Here is the target, an AraC family transcriptional regulator from Burkholderiaceae, perhaps only one domain of it: MMTDPANDYTLDRRADEIGTSSRTLARHFRDETGMSFGHWRQHMRAAEAMTRLAQGASVASVALDLGYSTPSAFIVMFRRLFGQAPQQYLSTGN
And here is the binder we start from, a minibinder of 63 residues: MSIAEEIAIDSLRRLNEQKKQVEASGKKLPKVVKILERKMETIKKIFSGSDDPEFQEFLKSVR

Folding the sequences together gives this model.
């Protein structure tokens, strides 16, 4: 089950409030920010994932909560967004 | 305030809370904190041209 429906819900809800489609709002978002809403959302979900991993959640648990079919699929996405696997960022300085 | 600015405020609020959670964990995870800060800076730069006073007041709260 997806763990962050609020981002989708917020865009859909705002589209309903002003009488337009989510697709139209997504286009305006890209025009204003230079980034697609999907890409923006991926970065936010990856940041949330990293925070949960830092707090001790397992990679498998985080991947499942974010809707990835396997931990490997999550790691591939994470590396694409951040340049390194999650373990590289969880090293302590002690 | 535009829809994009509203989404940016929500995103910045979430990132700042996440940074505080990592810092409160008692672990020294400087790479994690740096990534969260870098994402906040990227969002602020995307909206650096905004003249919306409500948005600008919010930016002061997360600096």
């Amino acid at each position: 089950m997806m763990t962050d429906p609020a981002n989708d819900y917020t865009l859909d809800r705002r589209a309903d409030e002003i009488g337009t489609s989510s697709r139209t709002l997504a286009r305006h978002f890209r025009d204003e920010t230079g980034m697609s809403f999907g890409h923006w959302r991926q970065h936010m979900r990856a940041a949330e994932a990293m925070t949960r991993l830092a707090q001790g959640a397992s990679v498998a648990s985080v991947a499942l909560d974010l809707g990835y079919s396997t931990p490997s699929a999550f790691i591939v996405m994470f590396r694409r967004l951040f340049g390194q696997a999650p373990q590289q960022y969880l090293s302590t300085g002690n | 305030m535009s829809i994009a600015e509203e989404i940016a405020i929500d995103s910045l609020r979430r990132l700042n809370e996440q940074k505080k959670q990592v810092e409160a964990s008692g672990k020294k995870l400087p790479k994690v904190v740096k990534i969260l800060e870098r994402k906040m800076e990227t969002i602020k730069k995307i909206f650096s041209g905004s003249d919306d006073p409500e948005f600008q007041e919010f930016l002061k709260s997360v600096r």

AraC family regulators are proteins that bind DNA and control transcription. What does the binder meet on this one? Mostly helices, with a greasy surface running from the target's F29, F37 and W40 through M44 and A47 to M50, F82 and Y89. Charge is dotted around it: the target's R14, E32 and E48. The binder lays two helices across this surface. In helix 1, I7, A8 and S11 gather at the target's W40, while E6 pairs with its R14. In helix 2, I35 sits against M50, F82 and Y89, and K39 reaches H43. Every structure and every change in binding described here is a computer model's prediction; nothing has been observed in an experiment. Each mutant is compared with the working design, the best one so far.

What happens when helix 1 takes three replacements at once, E6D, A8I and Q21T? The mutant is predicted to weaken binding by a large margin, so the working design stays. Before the change, E6 forms a salt bridge with the target's R14, A8 rests on W40, and Q21 lies loosely near T51 and Q55. Afterwards the model cannot place the binder with confidence, so there are no new contacts to read. Perhaps the bulkier isoleucine crowds W40, but the contacts cannot show it.

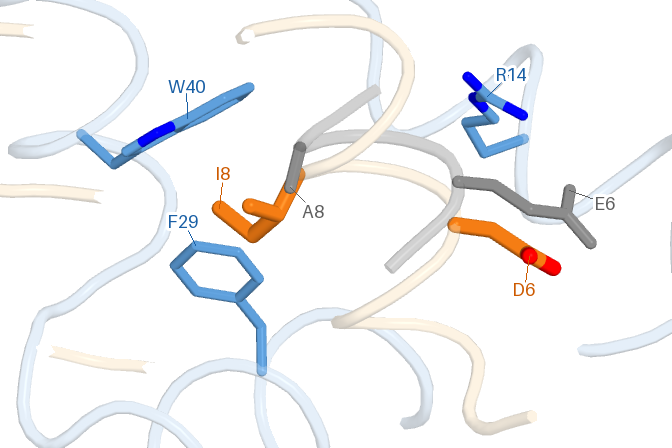
E6D and A8I near the target's R14, F29 and W40, with the old side chains gray, the new ones orange and the target's residues blue. Only one of the repeated predictions is pictured each time, with dashes for its possible hydrogen bonds; some don't hold up in repeat predictions, and the text doesn't count them.

Can I7 and S11, also in helix 1, be exchanged for close relatives, I7L with S11T? There is a large predicted loss, and neither replacement is kept. T11 holds everything S11 had: the hydrogen bond to the target's W40 and the contact with M44. L7 keeps F29 and F37 but swaps W40 for Y9, and the binder's own R14 lets go of M44. The lost greasy contact at W40 may be part of the cost.

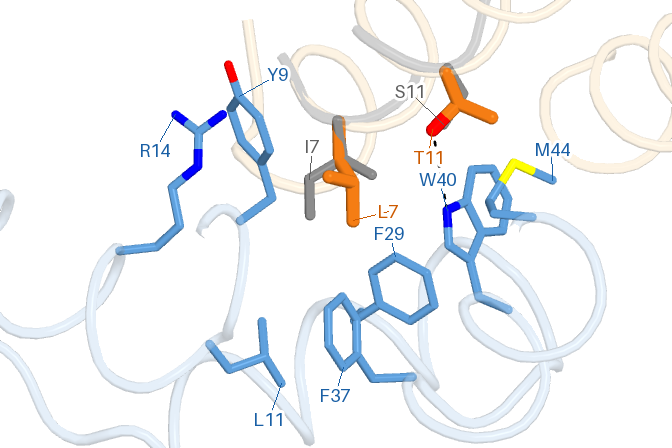
I7L and S11T beside the target's Y9, L11, R14, F29, F37, W40 and M44.

What if two positions turn aromatic, L29Y in the loop and K39F in helix 2? This mutant is predicted to improve binding plainly, and it becomes the working design. Y29 keeps L29's contacts with the target's A54 and L90 and adds T92. K39 had a hydrogen bond to H43 and touched F82; F39 gives those up, stays against H43, and gains M35, W40 and M44. A flat, greasy ring probably suits that patch better than a charged chain, though the two replacements are not tested apart.

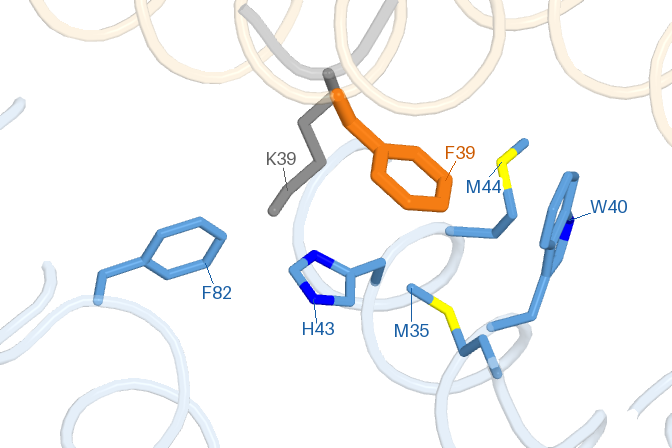
K39F among the target's M35, W40, H43, M44 and F82.

Would leucine serve at both I7 and the new F39, as I7L with F39L? The mutant is predicted to impair binding, and the working design stands. L7 loses the target's W40 while holding F29 and F37. L39 keeps only H43, where F39 also reached M35, W40 and M44. Leucine is greasy but has no ring, which may leave this patch less well covered.

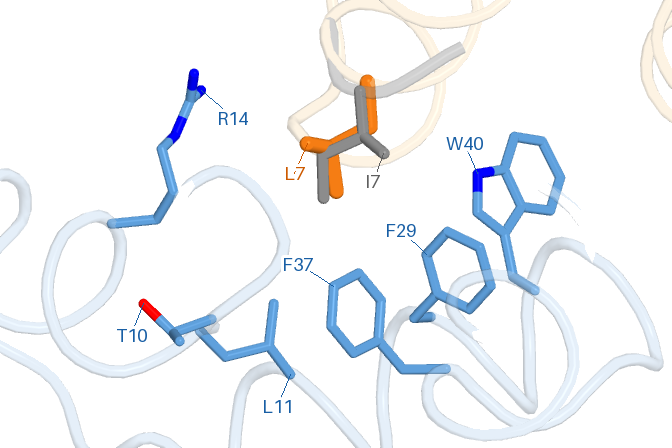
I7L facing the target's T10, L11, R14, F29, F37 and W40.

And valine at 7, in the combination I7V, I35L and I46Q? Binding is predicted to weaken, so all three are dropped. V7 still meets the target's F29, F37 and W40, and L35 even adds F78 to F82 and Y89. The visible retreat is in helix 2: Q46 has only a loose hold near E32, T33 and G34, where I46 sat firmly on T33, and F39 loses M35. Swapping a greasy chain for a polar one at 46 is a plausible cause, not a proven one.

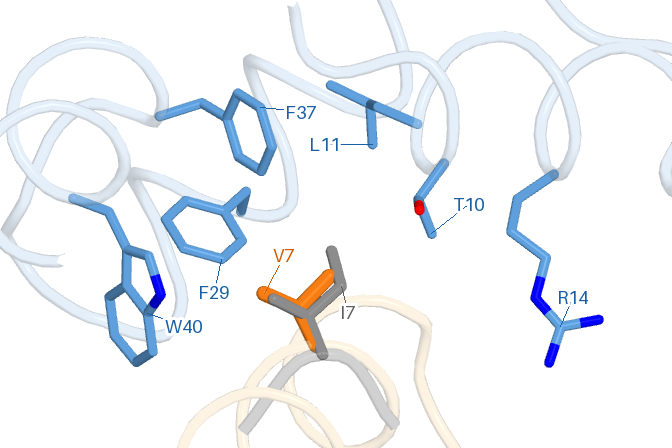
I7V with the target's T10, L11, R14, F29, F37 and W40.

Does more bulk at 11 help if 29 and 39 change too, as S11F, Y29V and F39M? The predicted loss is large, and nothing carries forward. F11 gains the target's F37 but gives up the hydrogen bond to W40. V29 keeps only L90, and M39 holds H43 and M44, picks up A47, and loses M35 and W40. The binder's I7 and A8 also come away from W40. The big ring at 11 may be pushing its neighbors off.

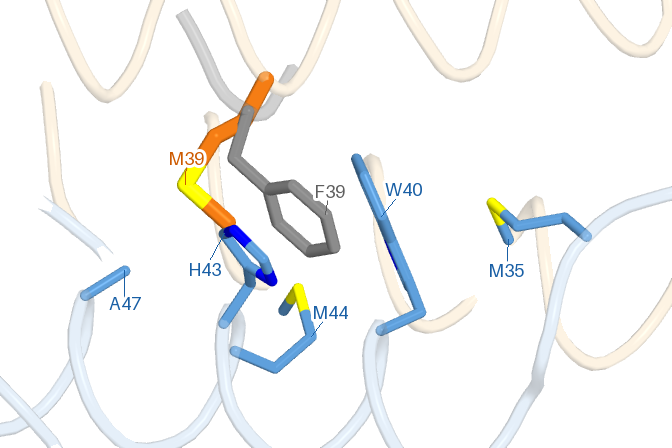
F39M near the target's M35, W40, H43, M44 and A47.

What about S11I, I43V and I46H? Here too a large loss in binding is predicted, and the working design is unchanged. I11 touches the target's Y9 and M44 but no longer W40. V43 keeps W40, and H46 actually gains, with a hydrogen bond to the backbone of T33 and contacts with M35 and W40. Still, I7 and A8 both leave W40. Isoleucine cannot replace serine's hydrogen bond, which may matter here.

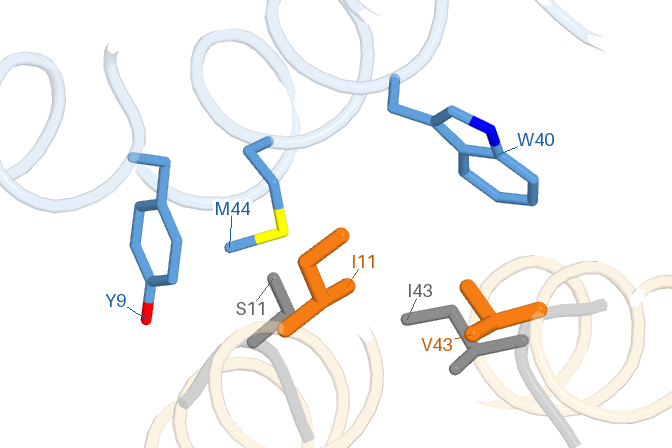
S11I and I43V around the target's Y9, W40 and M44.

How does the interface take V22I, I35V and F47H? The mutant is predicted to weaken binding, and it is set aside. I22 loses the target's A54 but keeps T51. V35 holds F82 and Y89 and adds M50, while Q21 gains a hydrogen bond to Q55. H47, however, only grazes E32, T33 and W40, where F47 sat squarely on the last two. A smaller, more polar ring probably covers that spot less well.

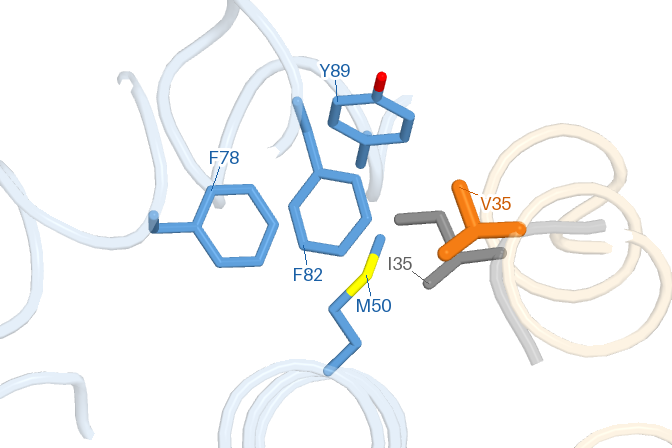
I35V beside the target's M50, F78, F82 and Y89.

What do three modest changes do, R14K and N16K in helix 1 with I35L in helix 2? Binding is predicted to strengthen plainly, and this mutant is the new working design. L35 keeps the target's F82 and Y89 and adds F78. K14 holds M44 just as the binder's R14 did, and K16, like N16, has no steady contact. Elsewhere, the binder's D10 forms a salt bridge with the target's R14, and Y29 loses T92. Leucine's extra greasy contact fits the gain, but the credit can't be divided.

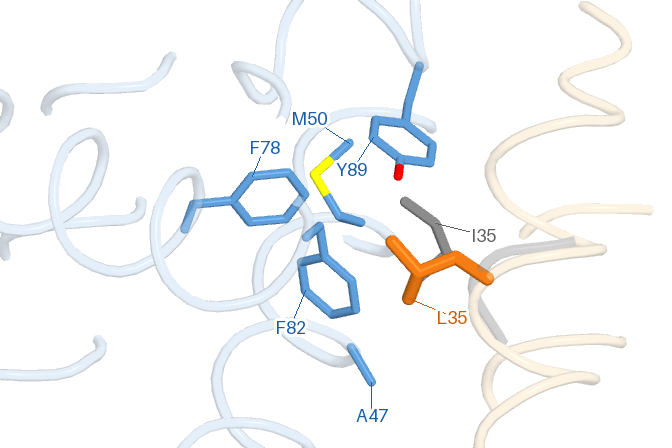
I35L against the target's A47, M50, F78, F82 and Y89.

Could position 35 carry a charge, in L35R together with I43Y? The mutant is predicted to impair binding severely, so the working design holds. R35 touches the target's M50 and F82 but loses F78 and Y89. Y43 looks good by itself, adding M44 and a hydrogen bond to the backbone of W40. Yet F39 shifts to A46 and A47, away from M35, W40 and M44. A charged group among greasy side chains is a likely burden.

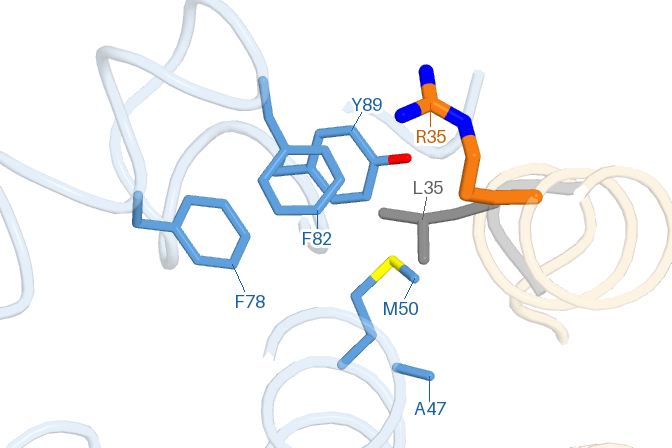
L35R with the target's A47, M50, F78, F82 and Y89.

What if polarity is reshuffled with E6L, V22K and L36Q? A large predicted loss follows, and none of the three is adopted. L6 has no steady contact, where E6 lay near the target's R14. K22 trades T51 and A54 for a faint touch on Q55, and Q36 swaps its place on A47 for a hydrogen bond to T51. New polar links appear, K14 to D8 and K31 to Q84 and T92, but D10 loses its salt bridge with R14. Giving up negative charge near that arginine may hurt.

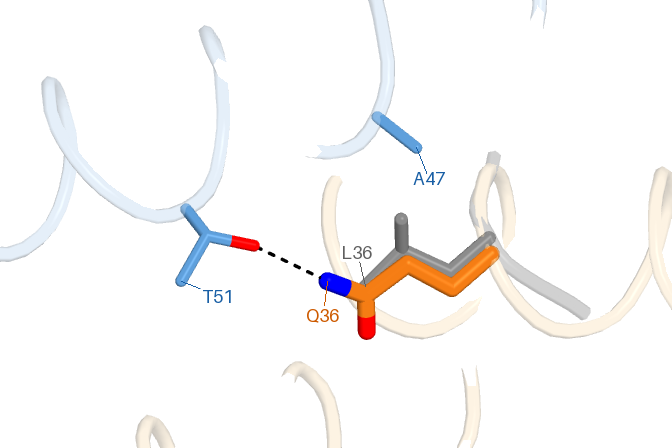
L36Q near the target's A47 and T51.

Can helix 2 take K31L, F39L and F47Y together? The prediction is a severe weakening of binding, and the working design remains. L31 still covers the target's Y89, and Y47 still meets T33 and W40. L39 is the one that shrinks back, to H43 alone, without M35, W40 and M44. Its missing ring is the likeliest clue, though the other two replacements may contribute.

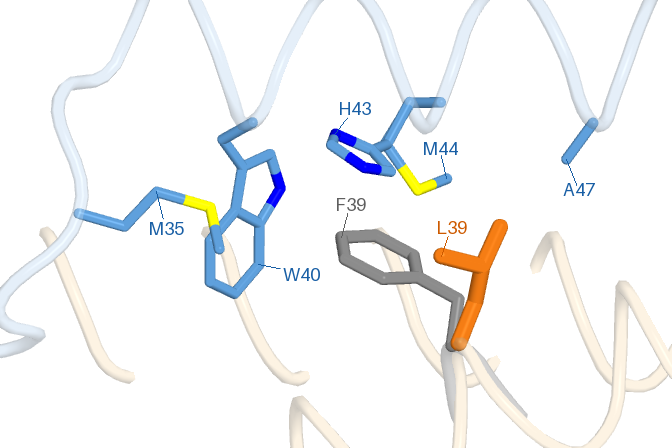
F39L among the target's M35, W40, H43, M44 and A47.

What do L15M, Y29Q and V32L add up to? Practically nothing: no real change in binding is predicted, and the working design is kept. The contacts, though, grow. M15 adds the target's A47 to M44, Q29 adds S91 and a hydrogen bond to its backbone, and L32 adds A54 and L90 to M50 and Y89. Against that, F39 loses M44. The contacts don't explain why the additions bring no gain.

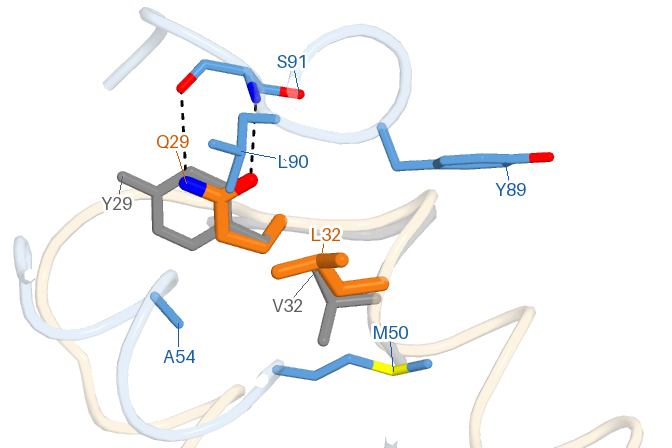
Y29Q and V32L around the target's M50, A54, Y89, L90 and S91.

Is a tyrosine at 39 a fair compromise, tried as F39Y with E5D and L15M? Binding is predicted to weaken greatly, and the mutant is dropped. Y39 gains a hydrogen bond to the target's H43 and touches A47, but loses M35, W40 and M44. D5 still sits near E32, like charge facing like, and M15 still meets M44. In helix 1, A8 leaves W40, while S11 and K14 leave M44. The added hydroxyl may sit poorly in so greasy a patch.

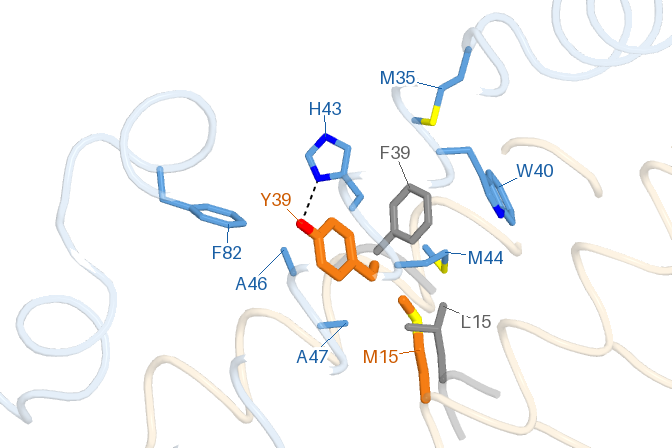
L15M and F39Y with the target's M35, W40, H43, M44, A46, A47 and F82.

What follows from S2E, Q21P and V32I? A loss in binding is predicted, and the working design goes on unaltered. I32 keeps the target's M50 and Y89, and P21 moves from T51 to Q55. S2 had a hydrogen bond to E32; E2 has no steady contact at all. Two negative charges repel, which probably explains that lost bond, if not the whole result.

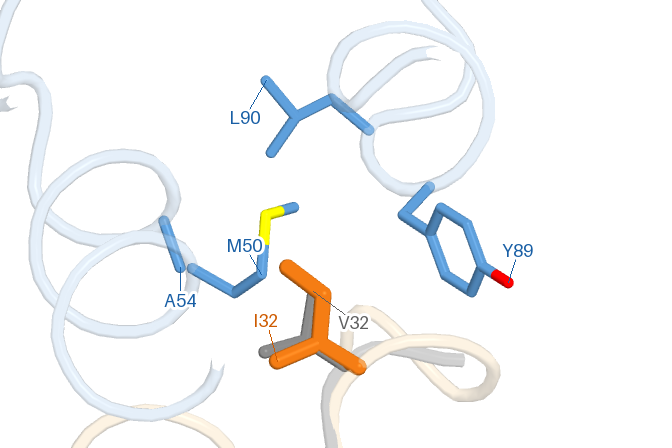
V32I beside the target's M50, A54, Y89 and L90.

And if V32I returns with L35Y and I43N? The mutant is predicted to impair binding by a wide margin, so nothing is carried over. I32 again matches V32, and N43 still touches the target's W40. Y35 gains a hydrogen bond to H43 and contact with A47, but loses F78 and Y89. Helix 1 suffers as well, as I7 lets go of F37. More polar groups in greasy surroundings may be the problem.

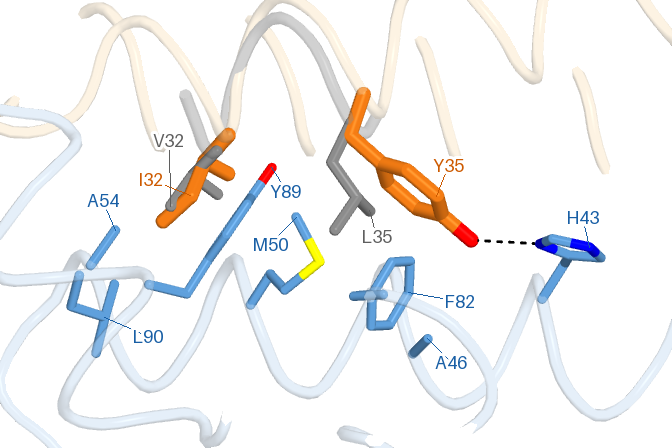
V32I and L35Y near the target's H43, A46, M50, A54, F82, Y89 and L90.

What happens at the start of the chain with M1P, I3F and K14R? The mutant is predicted to strengthen binding plainly, and it replaces the working design. I3 touched the target's I18 and L25; F3 keeps L25 and reaches T10, L11, R14, F29 and F37. The binder's new R14 keeps M44, adds P5, and makes a hydrogen bond to the backbone of T3. D10 exchanges its salt bridge for a contact with P5, and P1, like M1, has no steady contact. The larger aromatic ring at 3 probably helps, though it isn't tested alone.

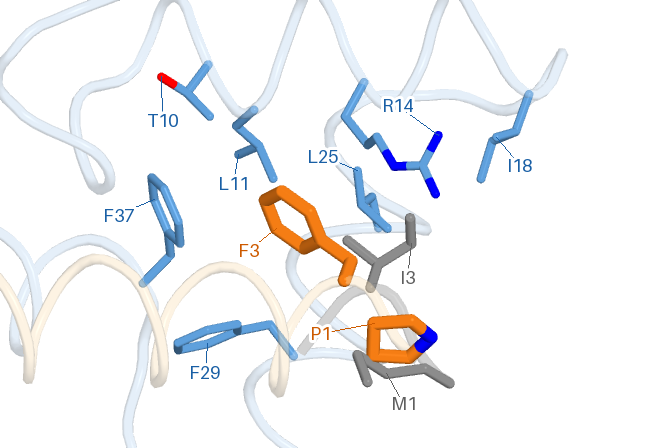
M1P and I3F with the target's T10, L11, R14, I18, L25, F29 and F37.

Would a flexible chain do as well as a ring, in F3M and F47M with E6R? Binding is predicted to weaken, and the working design survives intact. M3 keeps only the target's L25 and F29. M47 keeps T33 but loses W40, which I46 picks up. R6 has no steady contact where E6 made a salt bridge with R14, and two positive charges repel, so that replacement is a reasonable suspect among the three.

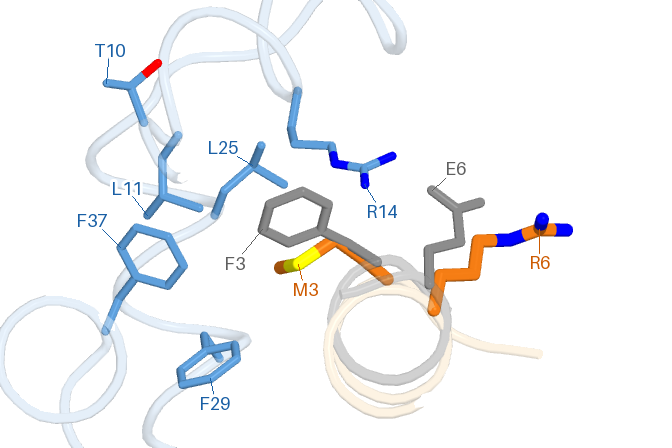
F3M and E6R facing the target's T10, L11, R14, L25, F29 and F37.

So which design comes out on top? It is the one carrying M1P, I3F, N16K, L29Y, I35L and K39F, with arginine back at position 14, and it is predicted to bind far better than the starting design: PSFAEEIAIDSLRRLKEQKKQVEASGKKYPKVVKLLERFMETIKKIFSGSDDPEFQEFLKSVR

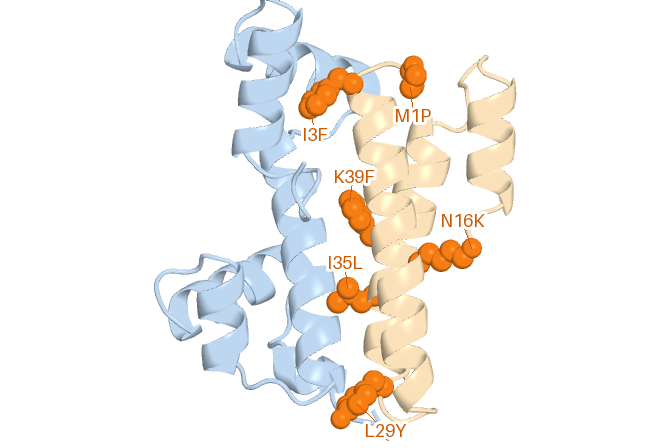
The whole complex, with the target pale blue, the binder pale orange and the side chains that differ from the start shown as orange spheres.

What, then, does this target want from a binder? The predictions favor large, greasy side chains over its helices. Position 39 makes the clearest case: phenylalanine arrives with a gain, while leucine, methionine and tyrosine all appear in losing mutants and all lose contact with the target's M35 and W40. Phenylalanine at 3 covers the patch around L11, L25 and F29 more widely than isoleucine or methionine. Position 35 favors leucine against F78, F82 and Y89; arginine and tyrosine there come with large losses. Isoleucine at 7 and phenylalanine at 47 also outlast every alternative tried, always in company with other changes.

Polar groups pay in particular places. Serine at 11 combines small size with a hydrogen bond to W40, and the bulkier phenylalanine and isoleucine lose that bond. Glutamate at 6 suits the target's R14, and serine at 2 suits E32, where another negative charge is best avoided. Position 14 favors a positive chain, but lysine and arginine each arrive with a gain, so the choice between them stays open. So does the choice at 29, where glutamine in place of tyrosine comes with no real change.

Most of these replacements were tried in groups, so each lesson is a lead to test singly. And extra contacts alone are no guarantee: several mutants gain them and are still predicted to bind no better, or worse.